Reshaping a nanobody against an HD-GYP domain-containing protein

The target is an HD-GYP domain-containing protein from Gammaproteobacteria, or possibly one domain of it: MAEATGRKPPEEVKKPEYSYTANALIEAYDVISRSRRYEQGAPLALGIADLNAYCEQYELPVERYIFNAVIFDLDNQFIDEAYKKMKKKSA

The starting design is a 117-residue nanobody: QLQLVESGGGLVQAGGSLRLSCTASGSDYSMGWFRQGPGKEREFVAYIGYRGGGTYYADSVKGRFTISRDNAKNTLYLQMNSLKSEDTAVYYCAALGIRDGPAQTVWGKGTRVTVSS

The two are predicted to dock like this:
């Protein structure tokens, strides 16, 4: 990790070494979601700062604005599902 | 359990148009189109977001391709205009983040598009 960009300041966008498939976007989401915070057992949504931290360390499979949209869409799905489960338990 | 079936591929002359379809066995997904040309890696083409999210395109197809969906028919579309030989590829429909638990990708089998000069 620390040696990935090595000897030069990274530009904001670098080409990934892996495929541009949706699997690469899913893998990025999994990494970023490790930073998820919880409040009283409920998950909080990811924020742009979480994405920024990922993008500083990894090349993206798509341009940044597309990356942001996809990651936030995945997170919205996760949060929606989590709330459904919590609502079901409360009832 | 989610199934994606692409159709609409074929042979077309440069400058022509094709419309691809992807029928899903469910609805309300983040979905996209990807393609793999001969000897190339699979690449992103277009994406349509979850619950009325926006549409996004690779620079190589902006202005020529349009992604859309018909939720009543559970069908994703890709309208491809002004086709170029570089657009020759197998086109794949994908759905992202479909279920409880970890996010994942579901892929269709692909449909071939060949653009002749």
């Amino acid at each position: 990790m620390a040696e990935a960009t090595g000897r030069k300041p990274p530009e904001e966008v670098k080409k990934p070494e892996y495929s541009y498939t949706a699997n690469a976007l899913i893998e990025a989401y999994d990494v970023i979601s490790r930073s998820r915070r919880y409040e009283q057992g409920a998950p909080l949504a990811l924020g742009i700062a979480d994405l920024n931290a990922y993008c500083e360390q990894y090349e993206l499979p798509v341009e940044r604005y597309i990356f942001n949209a996809v990651i936030f869409d995945l997170d919205n799905q996760f949060i929606d599902e989590a709330y459904k489960k919590m609502k079901k338990k409360s009832a | 359990q989610l199934q994606l079936v692409e159709s609409g591929g074929g042979l077309v002359q440069a400058g022509g148009s094709l419309r691809l379809s992807c029928t899903a066995s469910g609805s309300d997904y983040s979905m996209g189109w990807f393609r793999q040309g001969p000897g190339k890696e699979r690449e992103f083409v277009a994406y349509i977001g979850y619950r009325g999210g926006g549409t996004y395109y690779a620079d190589s197809v902006k202005g020529r391709f349009t992604i859309s969906r018909d939720n009543a028919k559970n069908t994703l579309y890709l309208q491809m205009n002004s086709l170029k030989s570089e657009d020759t590829a197998v086109y794949y429909c994908a759905a992202l983040g479909i279920r409880d638990g970890p996010a994942q990708t579901v892929w269709g089998k692909g449909t071939r598009v060949t653009v002749s000069s």

The site is mostly helical. The nanobody's Phe34, Phe44, Tyr47 and Tyr56 cover a largely nonpolar surface that includes target Ala22, Val62, Tyr65, Ile66, Ala69 and Val70. Beside it runs a polar stretch of target Asp73, Gln77, Asp80 and Glu81.

Numbering is sequential along each chain, not an antibody scheme, and residues belong to the nanobody unless marked as the target's. All structures and effects here are computed, not measured. Each step makes two replacements in the working design, the best so far, and is compared with it.

1. What does G49I + L96F do to the starting design? Prediction: computed binding goes up. Gly49 only grazes target Asp73, whereas Ile49 rests against it, plausibly filling spare room. Phe96 keeps the backbone hydrogen bond to target Gln77 but loses leucine's contact with target Ala22. New hydrogen bonds join Ser30 to target Asp73, and Arg42 to target Pro16 and Ser19. Both replacements are carried forward.

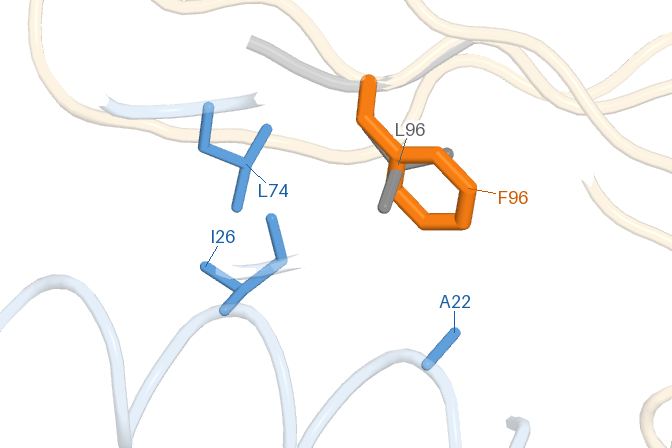
L96F near target Ala22, Ile26 and Leu74, with the old binder laid onto the new pose, the old side chain gray, the new one orange and target residues blue. Here and below, any dashes link polar atoms that lie close in one sampled model; a bond that most other predictions lack is treated as absent in the text.

2. How does I49H + R99Y fare? Prediction: it ranks far worse and is dropped. The pair removes the isoleucine lying against target Asp73 and the arginine that forms a salt bridge with target Glu81. The variant cannot be placed reliably on the target, so there are no new contacts to explain the loss.

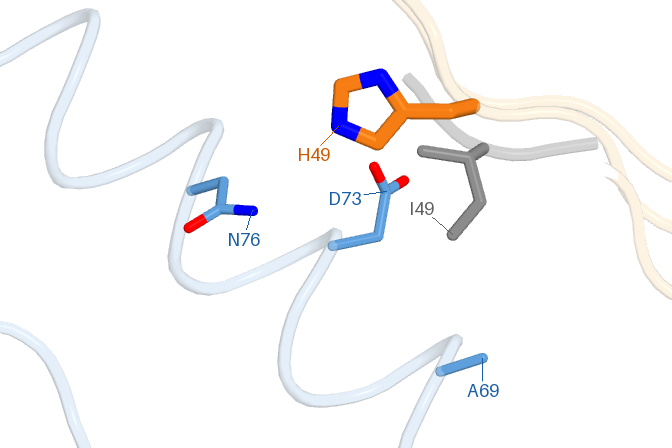
I49H beside target Ala69, Asp73 and Asn76.

3. What follows from Y29K + Y56I? Prediction: computed binding goes down, and the working design stays. Ile56 still meets target Tyr65 and Ala69 but misses target Ile66, perhaps for lack of tyrosine's reach. The nanobody shifts, and Arg42 lets go of target Pro16 and Ser19. Nanobody position 29 has no stable contact before or after.

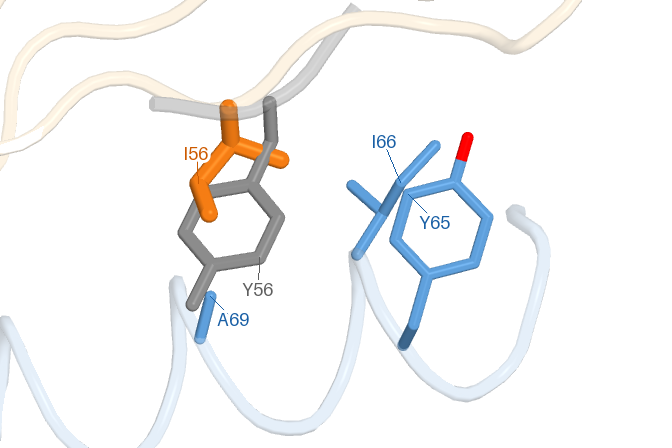
Y56I with target Tyr65, Ile66 and Ala69.

4. What about Y50M + Y56F? Prediction: a large predicted loss, so neither is kept. Tyr50 lies along target Asn76, Gln77 and Asp80, with hydrogen bonds to target Asp73 and Asp80, and Met50 holds none of these. Phe56 retains only target Ile66. Either lost set of contacts could account for the result.

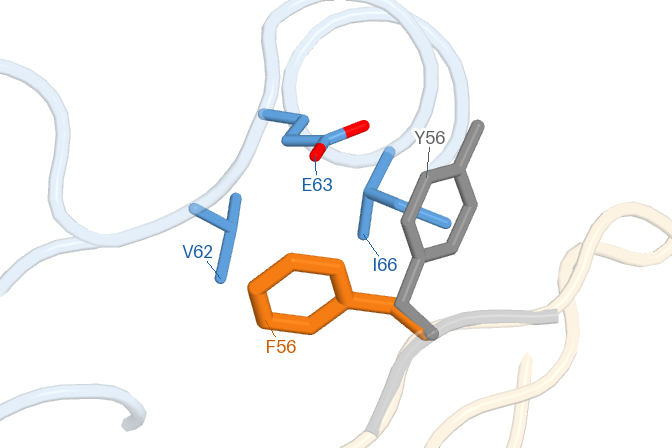
Y56F near target Val62, Glu63 and Ile66, with the old binder laid onto the new pose.

5. Where does Y50T + A103M rank? Prediction: worse than the working design, which stands. Thr50 hydrogen-bonds to target Asp73 and Gln77 but gives up tyrosine's packing and its bond to target Asp80. Met103 extends beyond alanine's partner, target Ile26, to target Tyr29 and Leu74. That added packing apparently fails to offset the losses, which include Arg42's hydrogen bonds.

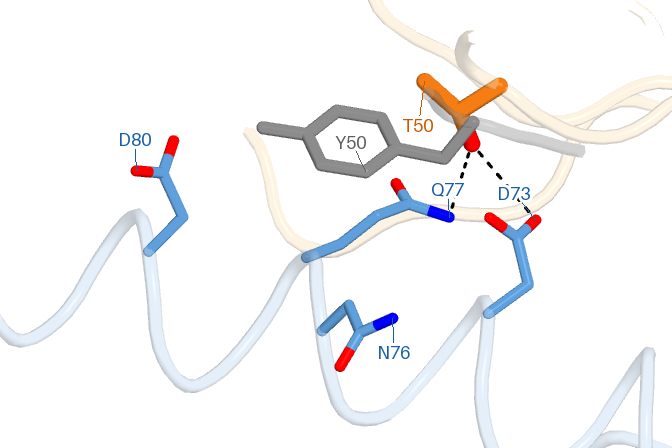
Y50T with target Asp73, Asn76, Gln77 and Asp80.

6. What is the effect of I49Y + Y56F? Prediction: computed binding goes down sharply, and the pair is discarded. Tyr49 keeps target Asp73 and adds target Ala69, while Phe56 trades target Tyr65 for target Val70. The contacts do not explain so large a drop, though two rings meeting at target Ala69 might crowd each other.

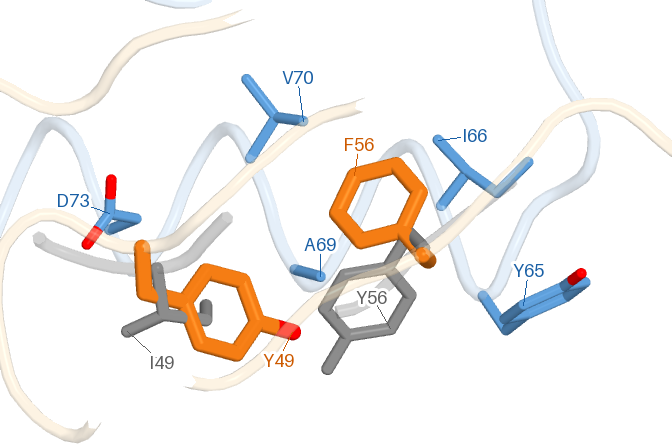
I49Y + Y56F with target Tyr65, Ile66, Ala69, Val70 and Asp73.

7. How does Y56A + F96L compare? Prediction: it is predicted to weaken binding and is set aside. The small Ala56 touches target Ile66 but leaves target Tyr65 and Ala69, probably covering less of this patch. Leu96 meets target Ile26 and keeps the backbone bond to target Gln77. Ser30, Arg42 and Tyr50 also lose hydrogen bonding.

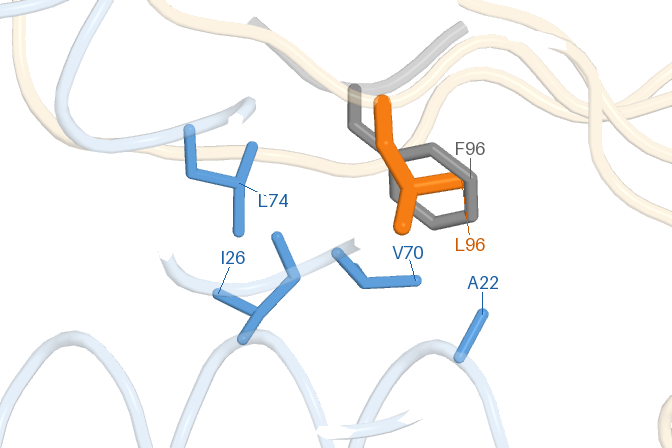
F96L near target Ala22, Ile26, Val70 and Leu74.

8. What happens with Y50L + T105L? Prediction: computed binding is about level, and the working design is unchanged. Leu50 keeps the backbone bond to target Asp73 and the contact with target Gln77, but loses target Asn76 and Asp80. Leu105 settles against target Ala22 and Ile26, which threonine only brushes. The two effects may cancel.

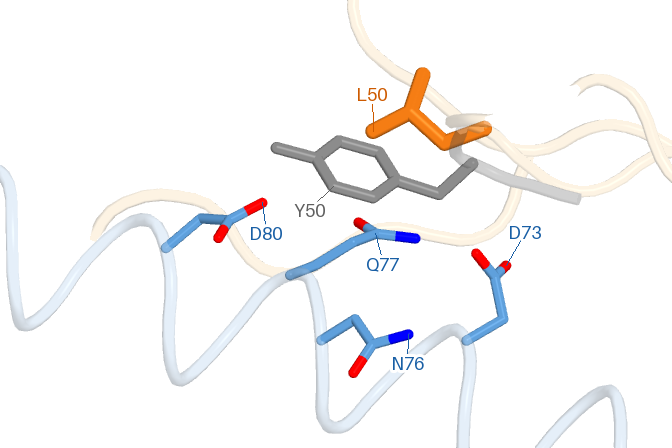
Y50L with target Asp73, Asn76, Gln77 and Asp80.

9. What comes of D100G + P102I? Prediction: a predicted gain, and both join the working design. Asp100 has no lasting contact, but now the backbones of Gly100 and Gly101 hydrogen-bond to target Glu81. Position 102 makes no steady contact in either form. Removing a negative charge and a rigid proline may let the loop approach the glutamate, although Ser30's bond to target Gln77 and Arg42's bonds are lost.

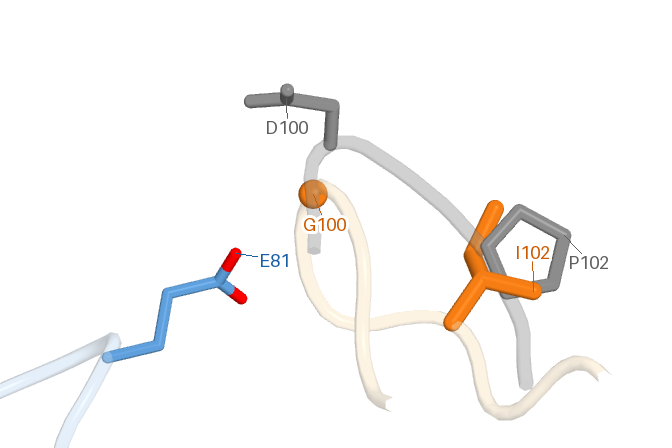
D100G + P102I with target Glu81.

10. How does the design respond to A103H + T105Y? Prediction: it ranks worse, so neither stays. His103 keeps target Ile26 and Tyr29 and adds a hydrogen bond to target Asp30. Tyr105 covers target Ala22, Asn23 and Ile26, where threonine hardly reaches. Yet Gly100 and Gly101 lose their bonds to target Glu81, suggesting that the added bulk displaces the loop.

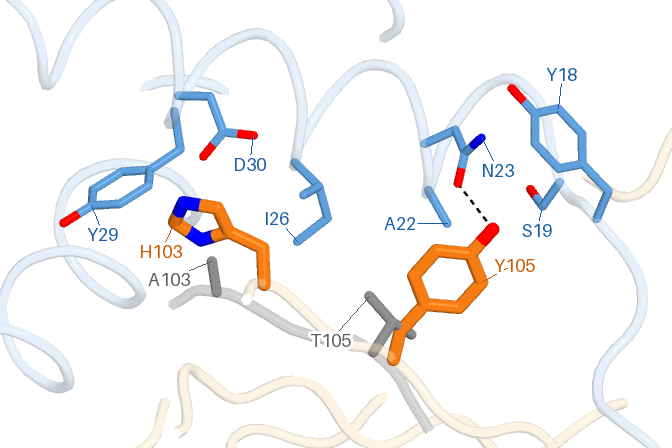
A103H + T105Y with target residues including Ala22, Asn23, Ile26, Tyr29 and Asp30.

11. What does Y47W + G101A do? Prediction: it is predicted to weaken binding greatly and is dropped. Trp47 stays on target Val70 but loses tyrosine's packing and hydrogen bond with target Asp73. Ala101 skims target Phe78 and lacks glycine's backbone bond to target Glu81. The missing hydroxyl, a less flexible loop or both may be responsible.

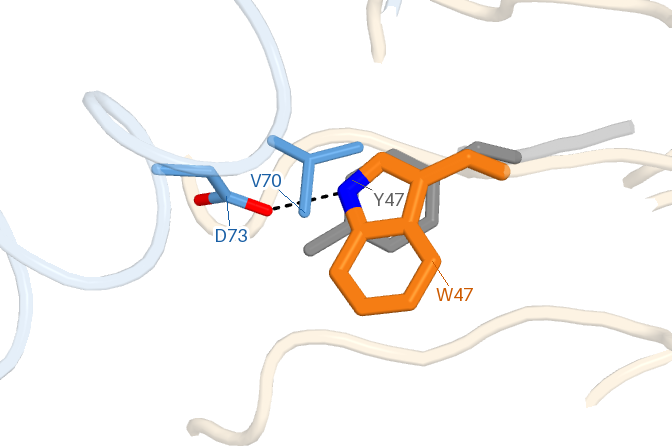
Y47W beside target Val70 and Asp73.

12. And I98L + R99Q? Prediction: computed binding goes down, leaving the working design as it is. Ile98 nestles among target Tyr29, Leu74, Gln77 and Phe78. Leu98 gains a backbone bond to target Gln77 but loses target Tyr29 and Leu74, so branching may matter here. Gln99 lacks arginine's faint contact with target Glu81, and the glycines' bonds to that residue disappear too.

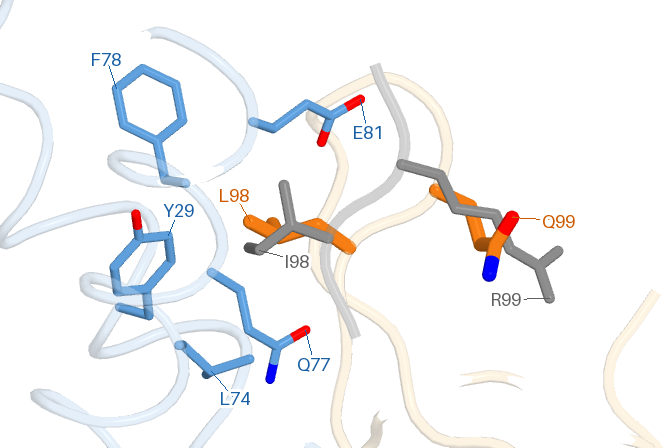
I98L + R99Q with target Tyr29, Leu74, Gln77, Phe78 and Glu81.

13. How does Y50K + T105V fare? Prediction: it is predicted to strengthen binding and is carried forward. By this stage Tyr50 has no stable contact, whereas Lys50 lies against target Gln77. Its positive charge may also suit this acidic stretch, though no salt bridge appears. Val105, like threonine, scarcely reaches the target. Elsewhere, Phe96 gains contact with target Ile26, and Arg42 with target Ser19.

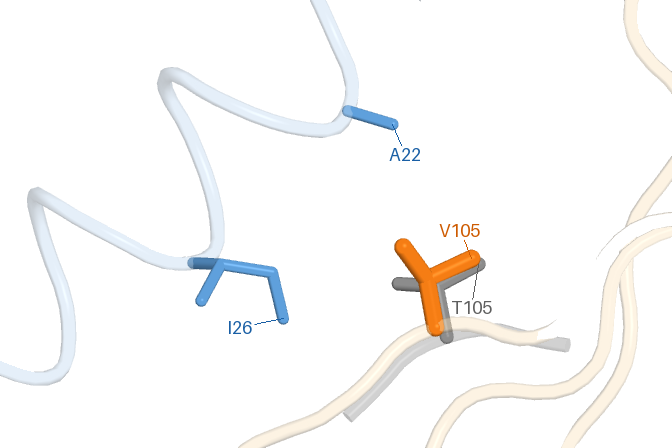
T105V near target Ala22 and Ile26.

14. What follows from S30N + G100E? Prediction: a predicted loss, and the pair is not kept. Asn30 preserves serine's hydrogen bond to target Asp73 and adds packing there, while Glu100 preserves the backbone bond to target Glu81. Repulsion between the two glutamates is a possible cause, as is Lys50's lost contact with target Gln77.

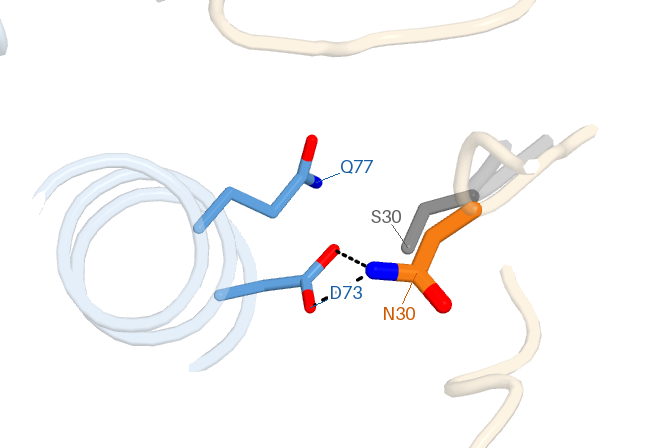
S30N with target Asp73 and Gln77.

15. Where does I49N + F96Y rank? Prediction: it ranks worse and is set aside. Tyr96 keeps phenylalanine's contacts and adds target Leu25. Asn49, however, only grazes target Asp73, where isoleucine packs. Ser30 loses its bond to that aspartate and Lys50 leaves target Gln77, so a looser fit along this helix may outweigh the added contact.

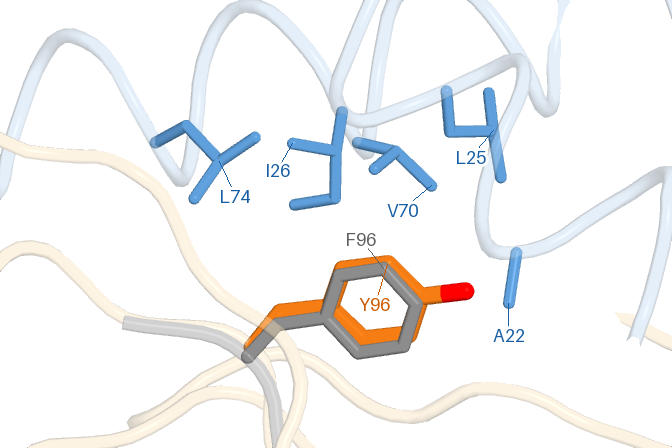
F96Y with target Ala22, Leu25, Ile26, Val70 and Leu74.

16. What is the effect of Y56H + G101V? Prediction: computed binding goes down steeply, and neither is retained. His56 holds target Ala69 but loses target Tyr65. Val101 leans on target Phe78, while positions 100 and 101 lose their backbone bonds to target Glu81 and Ile98 leaves target Leu74. A branched side chain may disfavor the loop shape that glycine allows.

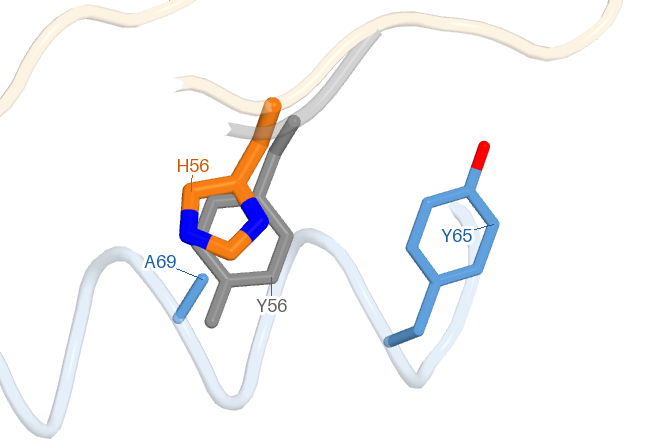
Y56H beside target Tyr65 and Ala69.

17. What happens with R51G + R99Y? Prediction: it ranks about the same, so the working design stands. Gly51 removes a positive charge near target Lys84 but makes no stable contact. Tyr99, like arginine, only brushes target Glu81, and Ser30 regains a bond to target Gln77. Neither arginine seems to matter much at this stage.

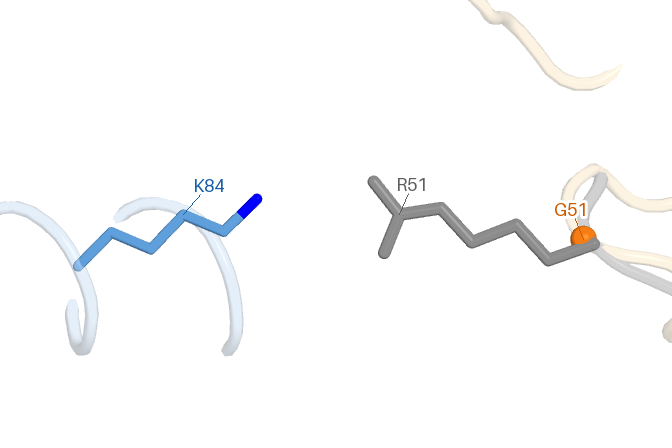
R51G near target Lys84.

The best design is the one from step 13, carrying G49I + Y50K + L96F + D100G + P102I + T105V. It ranks far better than the start, and its interface is predicted with confidence.

Final design: QLQLVESGGGLVQAGGSLRLSCTASGSDYSMGWFRQGPGKEREFVAYIIKRGGGTYYADSVKGRFTISRDNAKNTLYLQMNSLKSEDTAVYYCAAFGIRGGIAQVVWGKGTRVTVSS

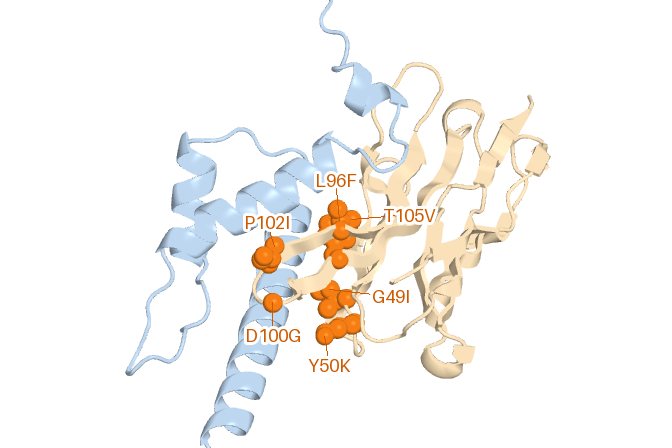
The final complex, with the target pale blue, the binder pale orange and side chains that differ from the start as orange spheres.

What does this target want from a binder? Replacements come in pairs, so preferences at single positions are inferences. On the nonpolar surface, the predictions favor aromatic cover: Phe34 and Phe96 around target Ala22, Phe44 on target Val62 and Ile66, and Tyr56 on target Tyr65 and Ala69. Ile98 and a small Ala103 supply aliphatic packing against target Tyr29 and Leu74.

On the polar stretch, they favor hydrogen bonds from Ser30 and Tyr47 to target Asp73, with Ile49 packed alongside, and glycines at 100 and 101 whose backbones reach target Glu81. Arg42 and Trp107 hold the target loop from Pro16 to Ser19. Positions 50, 51, 99 and 105 allow some variation, depending on context.

The predictions argue against replacing Tyr56, putting histidine, tyrosine or asparagine at 49, or placing an acid at 100, since each appears only in the worse-ranked member of a comparison. Every variant that loses backbone bonding to target Glu81 also ranks worse, even when larger side chains add contacts elsewhere.